# Stepwise mutation of a nanobody against a bacterial endonuclease

The starting design was a 120-residue nanobody (VHH), modelled with its CDR3 loop lying along a strand of the target, a bacterial endonuclease. All structures and binding outcomes described here were calculated, not measured.

Target sequence: MYLYIVQSQKDFSFYIGTTERLMERLKEHNKGLSTFTRTKRPWILVYCEWYRSKTDCLKRERQLKKHKMGWRKIKERIKNSIMRG

Starting nanobody sequence: QVQLQESGGGLVQPGGSLRLSCAASGSSFSIYDVGWYRQAPGKQREQVATIYSNGNTDYADSVKGRFTISRDNAKNTVYLQMNSLKPEDTAVYYCNADPGPRGGFAYDSWGQGTQVTVSS

This is the structural model for those sequences.
């Protein structure tokens, strides 16, 4: 299971999600099949982590969304992959 | 959504000091991680210093021992004290506020920037 981060090329915001099928999910976002991401298309993949355990992936997603230090450290690690507004 | 206003930039000689301020309005600043970034002409914007909502700090190696970031939550303001300034510190300095992800989305707030010029 993937934890993934996409960045909007419209307003440079980020969306954090989980999926079993990373590339299919990215195509869905860019085809407008998700209400939450449709208006900010196009999206590019900027980061992912893969977990064998679905439980571990969901725990990581919760920790990342709750504990901002982890989020900030990811952004600095991938600074050459993201646009700063 | 927080709005940021930087101040305190200017022209200073090498070895001099400046204090930058980042004042926030529109919401409480205490939940934000706040960073100072700088951008010299033709270069990418780079991290200078960060103060986290828990009070921890982080510095770029190039400024350690010379720059100090601090936070006053009662005034909704973050400061960057810059001592022993060098010509290579010349840049536009930007304040950044990051509330972290909410509902799966994240969006940073940026100020307009303040120019710092270190020249003899």
């Amino acid at each position: 299971m993937y934890l993934y981060i996409v960045q909007s090329q419209k307003d440079f915001s980020f969306y954090i999600g989980t999926t079993e099928r990373l590339m299919e999910r990215l195509k869905e976002h860019n085809k407008g099949l998700s209400t939450f991401t449709r208006t900010k298309r196009p999206w590019i993949l900027v980061y992912c982590e893969w977990y064998r355990s679905k439980t571990d992936c969901l725990k990581r997603e919760r920790q990342l969304k709750k504990h901002k230090m982890g989020w900030r450290k990811i952004k600095e690690r991938i600074k050459n992959s993201i646009m700063r507004g | 959504q927080v709005q940021l206003q930087e101040s305190g930039g200017g022209l200073v000689q090498p070895g001099g000091s400046l204090r930058l301020s980042c004042a926030a309005s529109g919401s409480s600043f205490s939940i934000y991680d706040v960073g100072w970034y700088r951008q010299a002409p033709g270069k990418q914007r780079e991290q200078v210093a960060t103060i986290y909502s828990n009070g921890n700090t982080d510095y770029a190696d190039s400024v350690k021992g010379r720059f100090t970031i601090s936070r006053d939550n009662a005034k909704n303001t973050v400061y960057l004290q810059m001592n022993s300034l060098k010509p290579e510190d010349t840049a536009v300095y930007y304040c950044n506020a990051d509330p972290g992800p909410r509902g799966g989305f994240a969006y940073d707030s940026w100020g307009q920037g303040t120019q710092v010029t270190v020249s003899s």

Residues are numbered sequentially along each chain, without an antibody numbering scheme. In CDR3, binder G104 and A106 formed backbone hydrogen bonds with target I16 and F14, respectively. Binder P101 rested against target I16, K65 and W71, and binder F105 against target Y15, F36 and T37.

Beside the strand lay a positively charged helical surface of the target. There, binder D33 formed salt bridges with target K68 and R72, while binder D98 and D108 paired with target K75. Framework residue W110 of the binder met target R84 and G85, near the C-terminus.

Each step introduced one or two mutations into the template, meaning the best design up to that point, and was judged against it.

## 1. P99→Q and A106→I

The CDR3 mutations P99→Q and A106→I together came out ahead in the prediction. Binder position 99 only grazed target K68, whether as proline or glutamine. At position 106, isoleucine kept the backbone hydrogen bond to target F14 and extended the packing from target W71 alone to F14, I16 and W71.

Isoleucine is hydrophobic and its β-branched side chain suits an extended backbone, so it plausibly filled this patch better than alanine, although the two mutations were not separated. Elsewhere, binder T50 and Y52 lost packing against target R72 and M69, respectively, and binder D33 lost a backbone hydrogen bond to target R72. Both mutations entered the template.

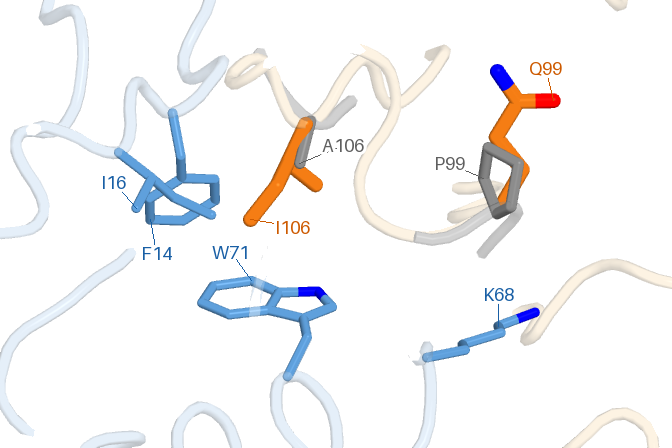
Binder mutations A106→I and P99→Q beside target F14, I16, K68 and W71, with old side chains in gray, new ones in orange and target residues in blue. Dashes in these pictures mark polar contacts in a single prediction; some don't hold up in repeat predictions, and the text doesn't count them.

## 2. D98→M

D98→M, in CDR3, was predicted to weaken binding greatly. The aspartate had hydrogen-bonded to target W71 and formed a salt bridge with target K75, whereas the variant could not be placed reliably on the target. Methionine is uncharged and a poor hydrogen-bond acceptor, so the loss of both polar links was the likely cause. The template kept D98.

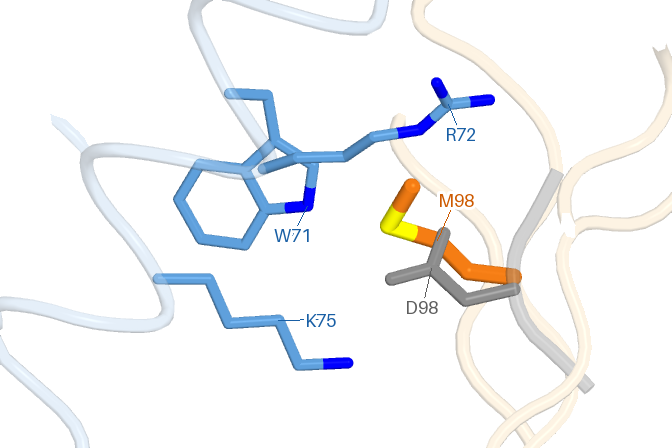
Binder mutation D98→M near target W71, R72 and K75.

## 3. Y52→M

With Y52→M in CDR2, predicted affinity was essentially unchanged. The tyrosine had no consistent target contact in this template, and the methionine lay against target R72. A flexible nonpolar chain can rest along an arginine, but this contact apparently added little, and the mutation was not adopted.

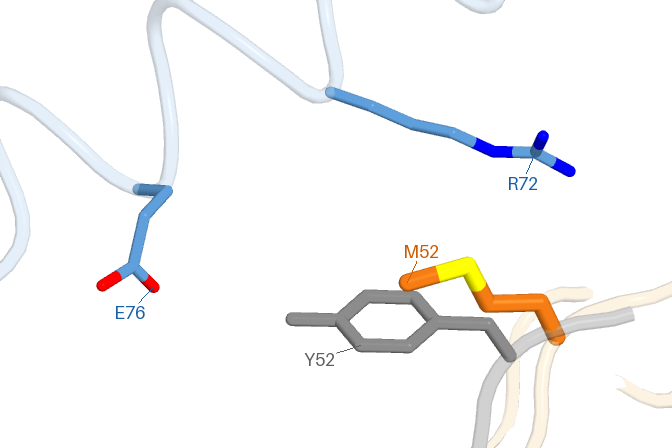
Binder mutation Y52→M near target R72 and E76.

## 4. I106→L

The calculation strongly disfavored I106→L. Isoleucine had combined a backbone hydrogen bond to target F14 with packing on target F14, I16 and W71; with leucine, no dependable binding arrangement emerged.

The two residues are isomers, which points to shape as the issue. Leucine branches one carbon farther from the backbone and may have crowded a site that accommodated both isoleucine and the smaller alanine. I106 was retained.

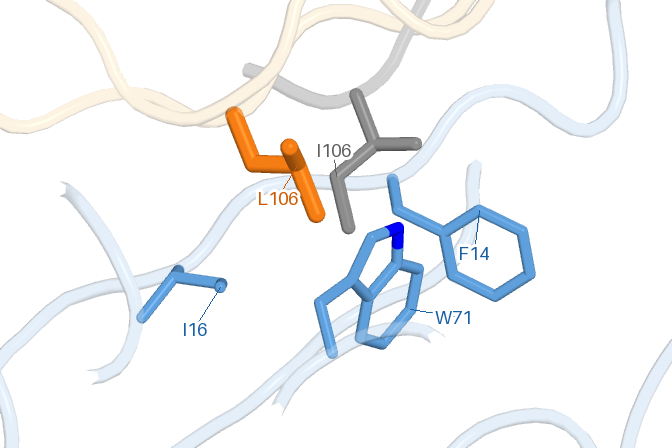
Binder mutation I106→L beside target F14, I16 and W71.

## 5. D33→H

Predicted affinity fell sharply with D33→H in CDR1. The aspartate had formed salt bridges with target K68 and R72, and without it the position of the nanobody became uncertain. Histidine is bulkier and carries no negative charge, which probably made it a poor partner for these basic residues. The template was left as it was.

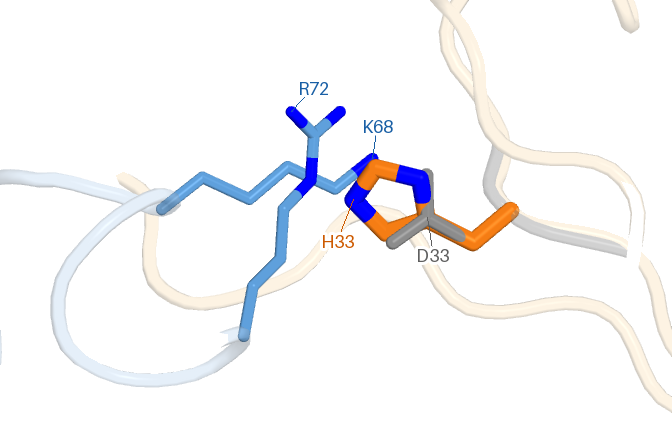
Binder mutation D33→H near target K68 and R72, with the variant overlaid on the earlier design's pose.

## 6. D33→W and F105→W

Combining D33→W with F105→W in CDR3 had a large negative predicted effect. In the template, binder D33 paired with target K68 and R72, and binder F105 packed against target Y15 and F36. The variant gave no reliable complex.

Removing the charge at position 33 could have been sufficient, judging from step 5, so the effect of a larger ring at position 105 remained unknown. Neither tryptophan was kept.

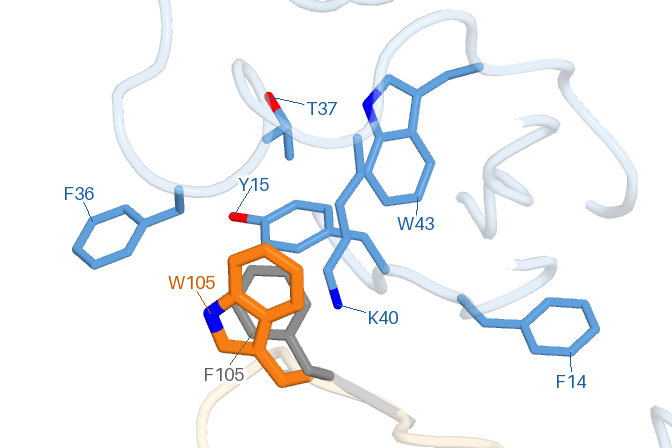
Binder mutation F105→W among target F14, Y15, F36, T37, K40 and W43.

## 7. P101→Q and I106→L

The CDR3 pair P101→Q and I106→L came out far behind in the prediction. Binder P101 had packed on target I16, K65 and W71, sharing I16 and W71 with binder I106, and the double mutant could not be positioned with confidence. Because leucine alone had been similarly disruptive in step 4, this result said little about the glutamine. Both mutations were discarded.

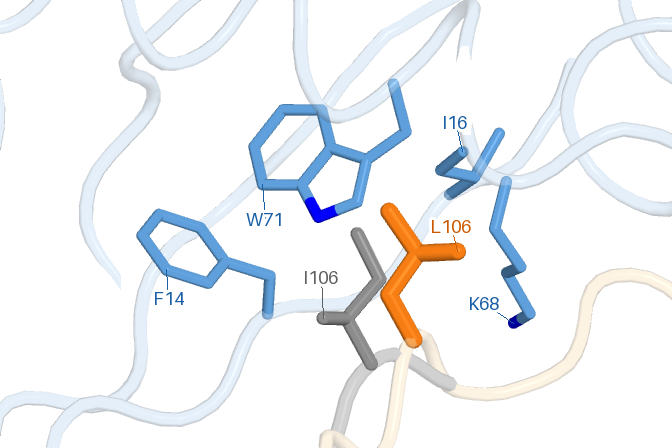
Binder mutation I106→L with target F14, I16, K68 and W71.

## 8. N54→W and P101→Q

N54→W in CDR2, together with P101→Q, was heavily disfavored by the calculation. Binder N54 had only brushed target R72, whereas binder P101 had been well seated against the target. The variant had no clear binding mode.

Replacing a rigid, nonpolar proline with a flexible amide may have loosened CDR3, but a clash from the tryptophan could not be excluded. The template did not change.

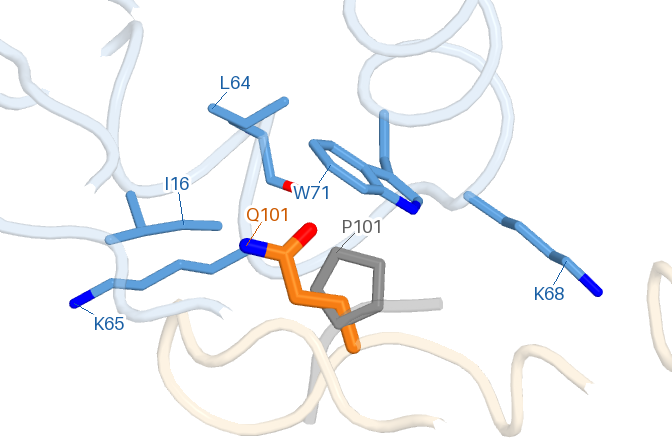
Binder mutation P101→Q near target I16, L64, K65, K68 and W71, with the variant superposed on the earlier design's pose.

## 9. Y32→H and Y107→K

Y32→H in CDR1 and Y107→K in CDR3 were jointly predicted to strengthen binding. Binder position 32 stayed at the fringe of target K68. At position 107, the tyrosine had made only glancing contact with target K40, while the lysine packed against target S13. Framework Y37 of the binder also gained packing on target R84.

The flexible lysine may have fitted beside the strand more easily, but these modest contact changes did not clearly explain the gain or assign it to one mutation. Both were carried forward.

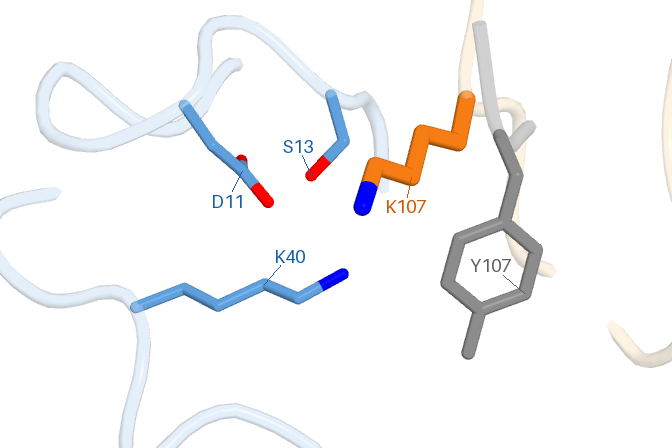
Binder mutation Y107→K near target D11, S13 and K40.

## 10. P101→R

On its own, P101→R lowered predicted affinity steeply. The proline had packed on target I16, K65 and W71, and the arginine variant yielded no trustworthy placement. Arginine gives up both the compact ring and its restraint on the backbone, losses shared by the glutamine of steps 7 and 8. It may also have been repelled by target K65 and K68. P101 stayed in the template.

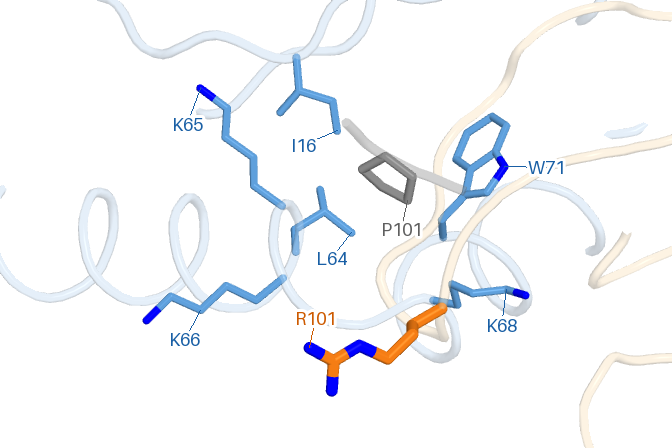
Binder mutation P101→R among target I16, L64, K65, K66, K68 and W71, with the variant overlaid on the earlier design's pose.

## 11. D108→V

Predicted affinity rose substantially with D108→V in CDR3. The aspartate, paired with target K75 in the starting design, made only marginal contact with target F12 in this template. Valine formed a backbone hydrogen bond to target S13 and packed against target S13 and F14. A nonpolar, β-branched residue probably extended the pairing along the target strand while covering the aromatic side chain.

Other contacts changed as well. Binder R45 gained a backbone hydrogen bond to target R84, binder W110 packed on target F12, and binder P101 reached target K68. Binder D33 lost its salt bridge to target K68, and binder D58 no longer sat close to the like-charged target E76. V108 joined the template.

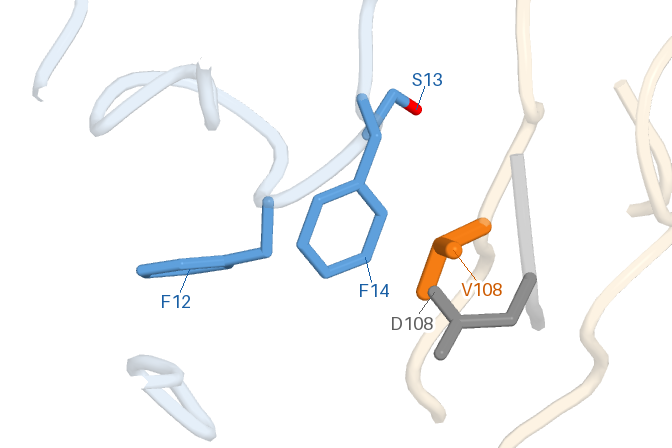
Binder mutation D108→V beside target F12, S13 and F14.

## 12. I106→A and V108→D

Restoring two starting residues through I106→A and V108→D was predicted to weaken binding considerably. Binder A106 kept the backbone hydrogen bond to target F14 but packed only on target W71. Binder D108 formed a salt bridge with target K75 in place of valine's contacts with target S13 and F14.

The nanobody shifted on the target, and binder R45 lost its hydrogen bonds to target R84 while remaining near that residue's positive charge. The salt bridge apparently could not compensate for the reduced contact along the strand. The template kept I106 and V108.

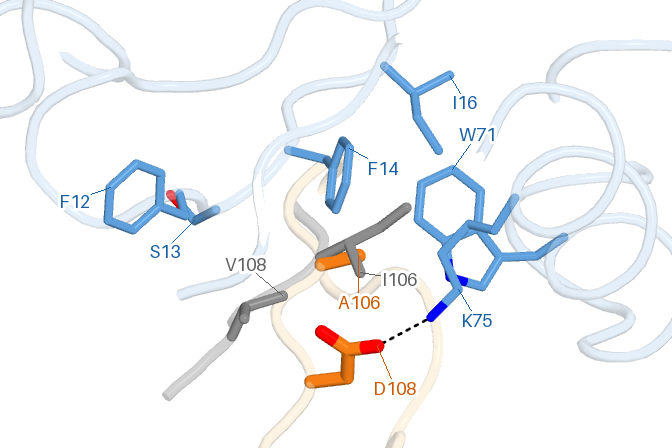
Binder mutations I106→A and V108→D with target F12, S13, F14, I16, W71 and K75.

## 13. H32→Y and F105→V

H32→Y with F105→V came out about level with the template in the prediction. Binder position 32 went from a faint contact with target K68 to no persistent contact. Binder V105 still packed on target F36 but no longer on Y15, and binder Q99 gained a backbone hydrogen bond to target K68. Neither position appeared to demand its template residue, though opposing effects could have cancelled. The pair was not adopted.

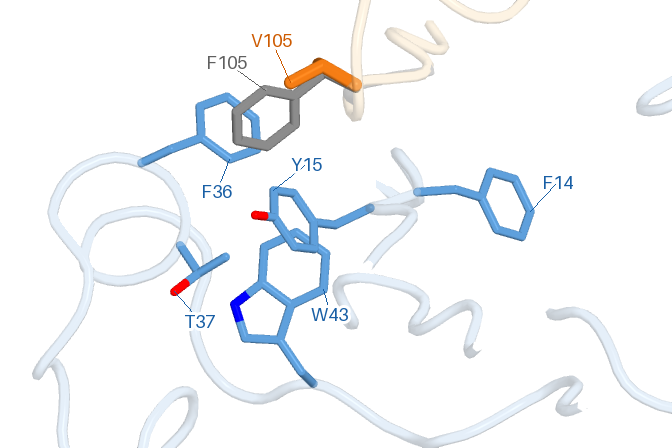
Binder mutation F105→V among target F14, Y15, F36, T37 and W43.

## 14. D33→E and V108→S

The predicted effect of D33→E with V108→S was strongly negative. Binder E33 preserved the salt bridge to target R72. Binder S108 preserved the backbone hydrogen bond to target S13 but lost the packing on target S13 and F14. Hydrogen bonds from binder S53 to target R72 and from binder D98 to target W71 also disappeared.

The small, polar serine probably covered the strand less well than valine, although the longer glutamate may also have disturbed its neighbors. Neither mutation was retained.

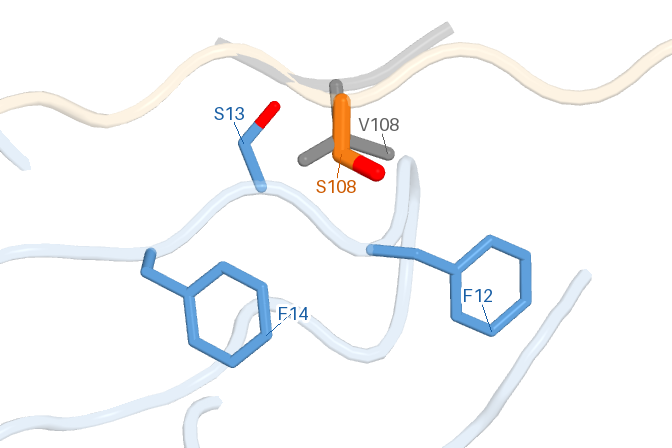
Binder mutation V108→S beside target F12, S13 and F14.

## 15. D98→N and F105→R

The variant carrying D98→N and F105→R fell well behind in the prediction. No convincing complex was obtained to replace the contacts of binder D98 with target W71 and K75, or of binder F105 with target Y15 and F36.

Asparagine resembles aspartate in shape but cannot form a salt bridge, so the result was consistent with the need for charge suggested by step 2. However, arginine also brought a positive charge to an aromatic patch near target K40, and either change could have been responsible. Both were dropped.

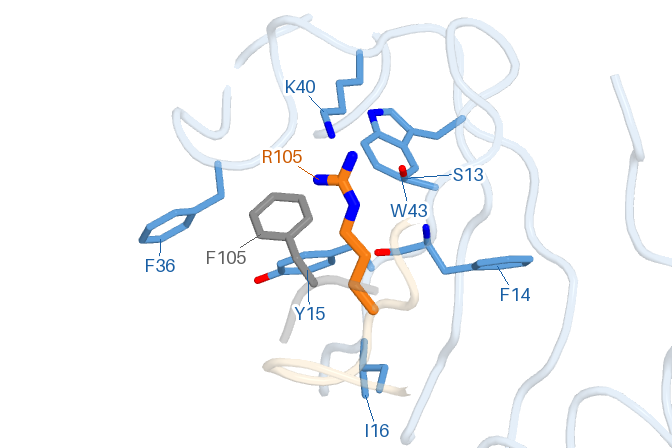
Binder mutation F105→R near target S13, F14, Y15, I16, F36, K40 and W43, with the variant superposed on the earlier design's pose.

## 16. S53→V and F105→V

Pairing S53→V in CDR2 with F105→V had a roughly neutral predicted effect. Binder S53 had hydrogen-bonded to target R72, whereas the valine, lacking a hydroxyl, only skimmed target K68 and R72. Binder V105 again packed on target F36 alone, and binder Q99 again gained a backbone hydrogen bond to target K68. The serine's hydrogen bond therefore seemed dispensable in this combination. The template was unchanged.

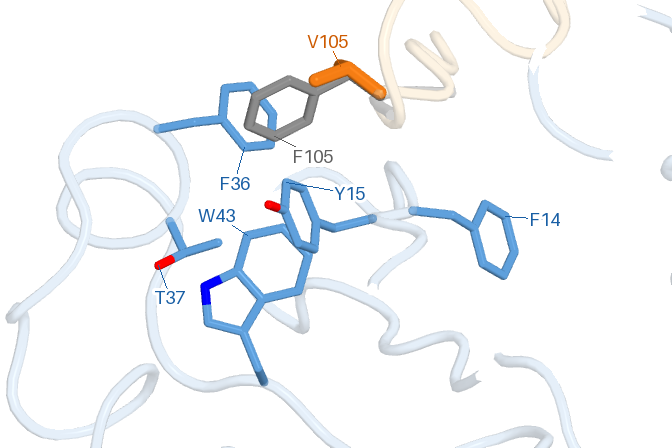
Binder mutation F105→V with target F14, Y15, F36, T37 and W43.

## 17. F105→V

Alone, F105→V left predicted affinity about where it was. As in steps 13 and 16, packing on target Y15 was lost and that on target F36 persisted. A smaller hydrophobic side chain apparently sufficed here, which also suggested that the accompanying mutations in those steps had been close to neutral. The template kept F105.

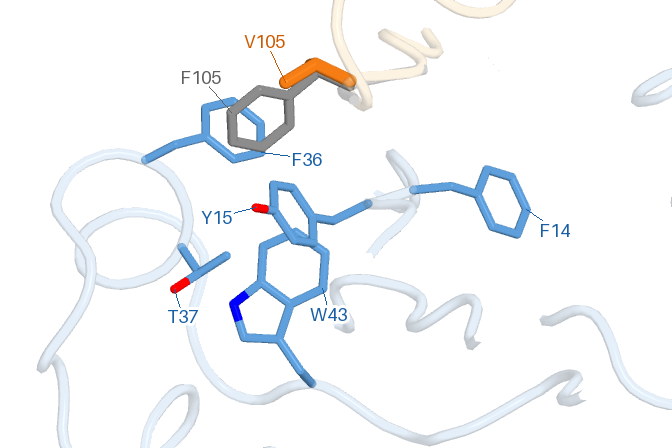
The single binder mutation F105→V near target F14, Y15, F36, T37 and W43.

## Final design and target preferences

The best design was the template established in step 11, carrying Y32→H, P99→Q, A106→I, Y107→K and D108→V. It came out far ahead of the starting design in the prediction, and its interface was modelled with confidence.

Final nanobody sequence: QVQLQESGGGLVQPGGSLRLSCAASGSSFSIHDVGWYRQAPGKQREQVATIYSNGNTDYADSVKGRFTISRDNAKNTVYLQMNSLKPEDTAVYYCNADQGPRGGFIKVSWGQGTQVTVSS

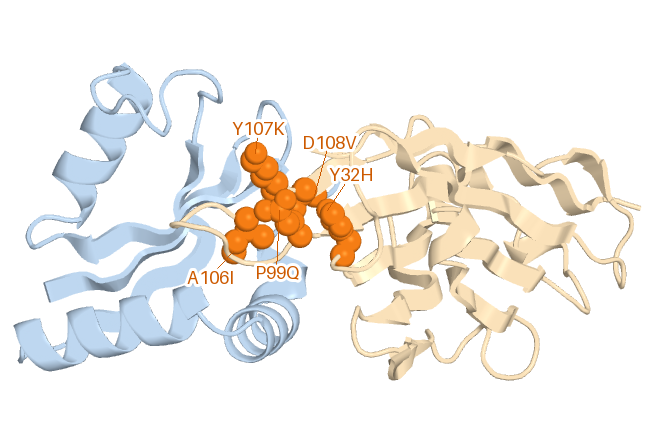
The whole final complex, with the target in pale blue, the binder in pale orange and side chains that differ from the starting design as orange spheres.

The predictions favored a CDR3 that runs along the target strand, with backbone hydrogen bonds from binder positions 104, 106 and 108 to target I16, F14 and S13. Hydrophobic, β-branched side chains suited this stretch: isoleucine at 106 against target F14, I16 and W71, and valine at 108 against target S13 and F14. Proline at binder position 101 completed the packing around target I16 and W71.

On the basic helical surface, the calculations favored aspartates at binder positions 33 and 98, facing target R72 and K75. Binder position 105 accepted either phenylalanine or valine against target F36, and positions 32, 52 and 53 tolerated the changes tried.

The predictions argued against removing either of those two negative charges, replacing P101, or placing leucine at 106. They also disfavored aspartate at 108, even where it could form a salt bridge, and the variant with serine there fell behind as well.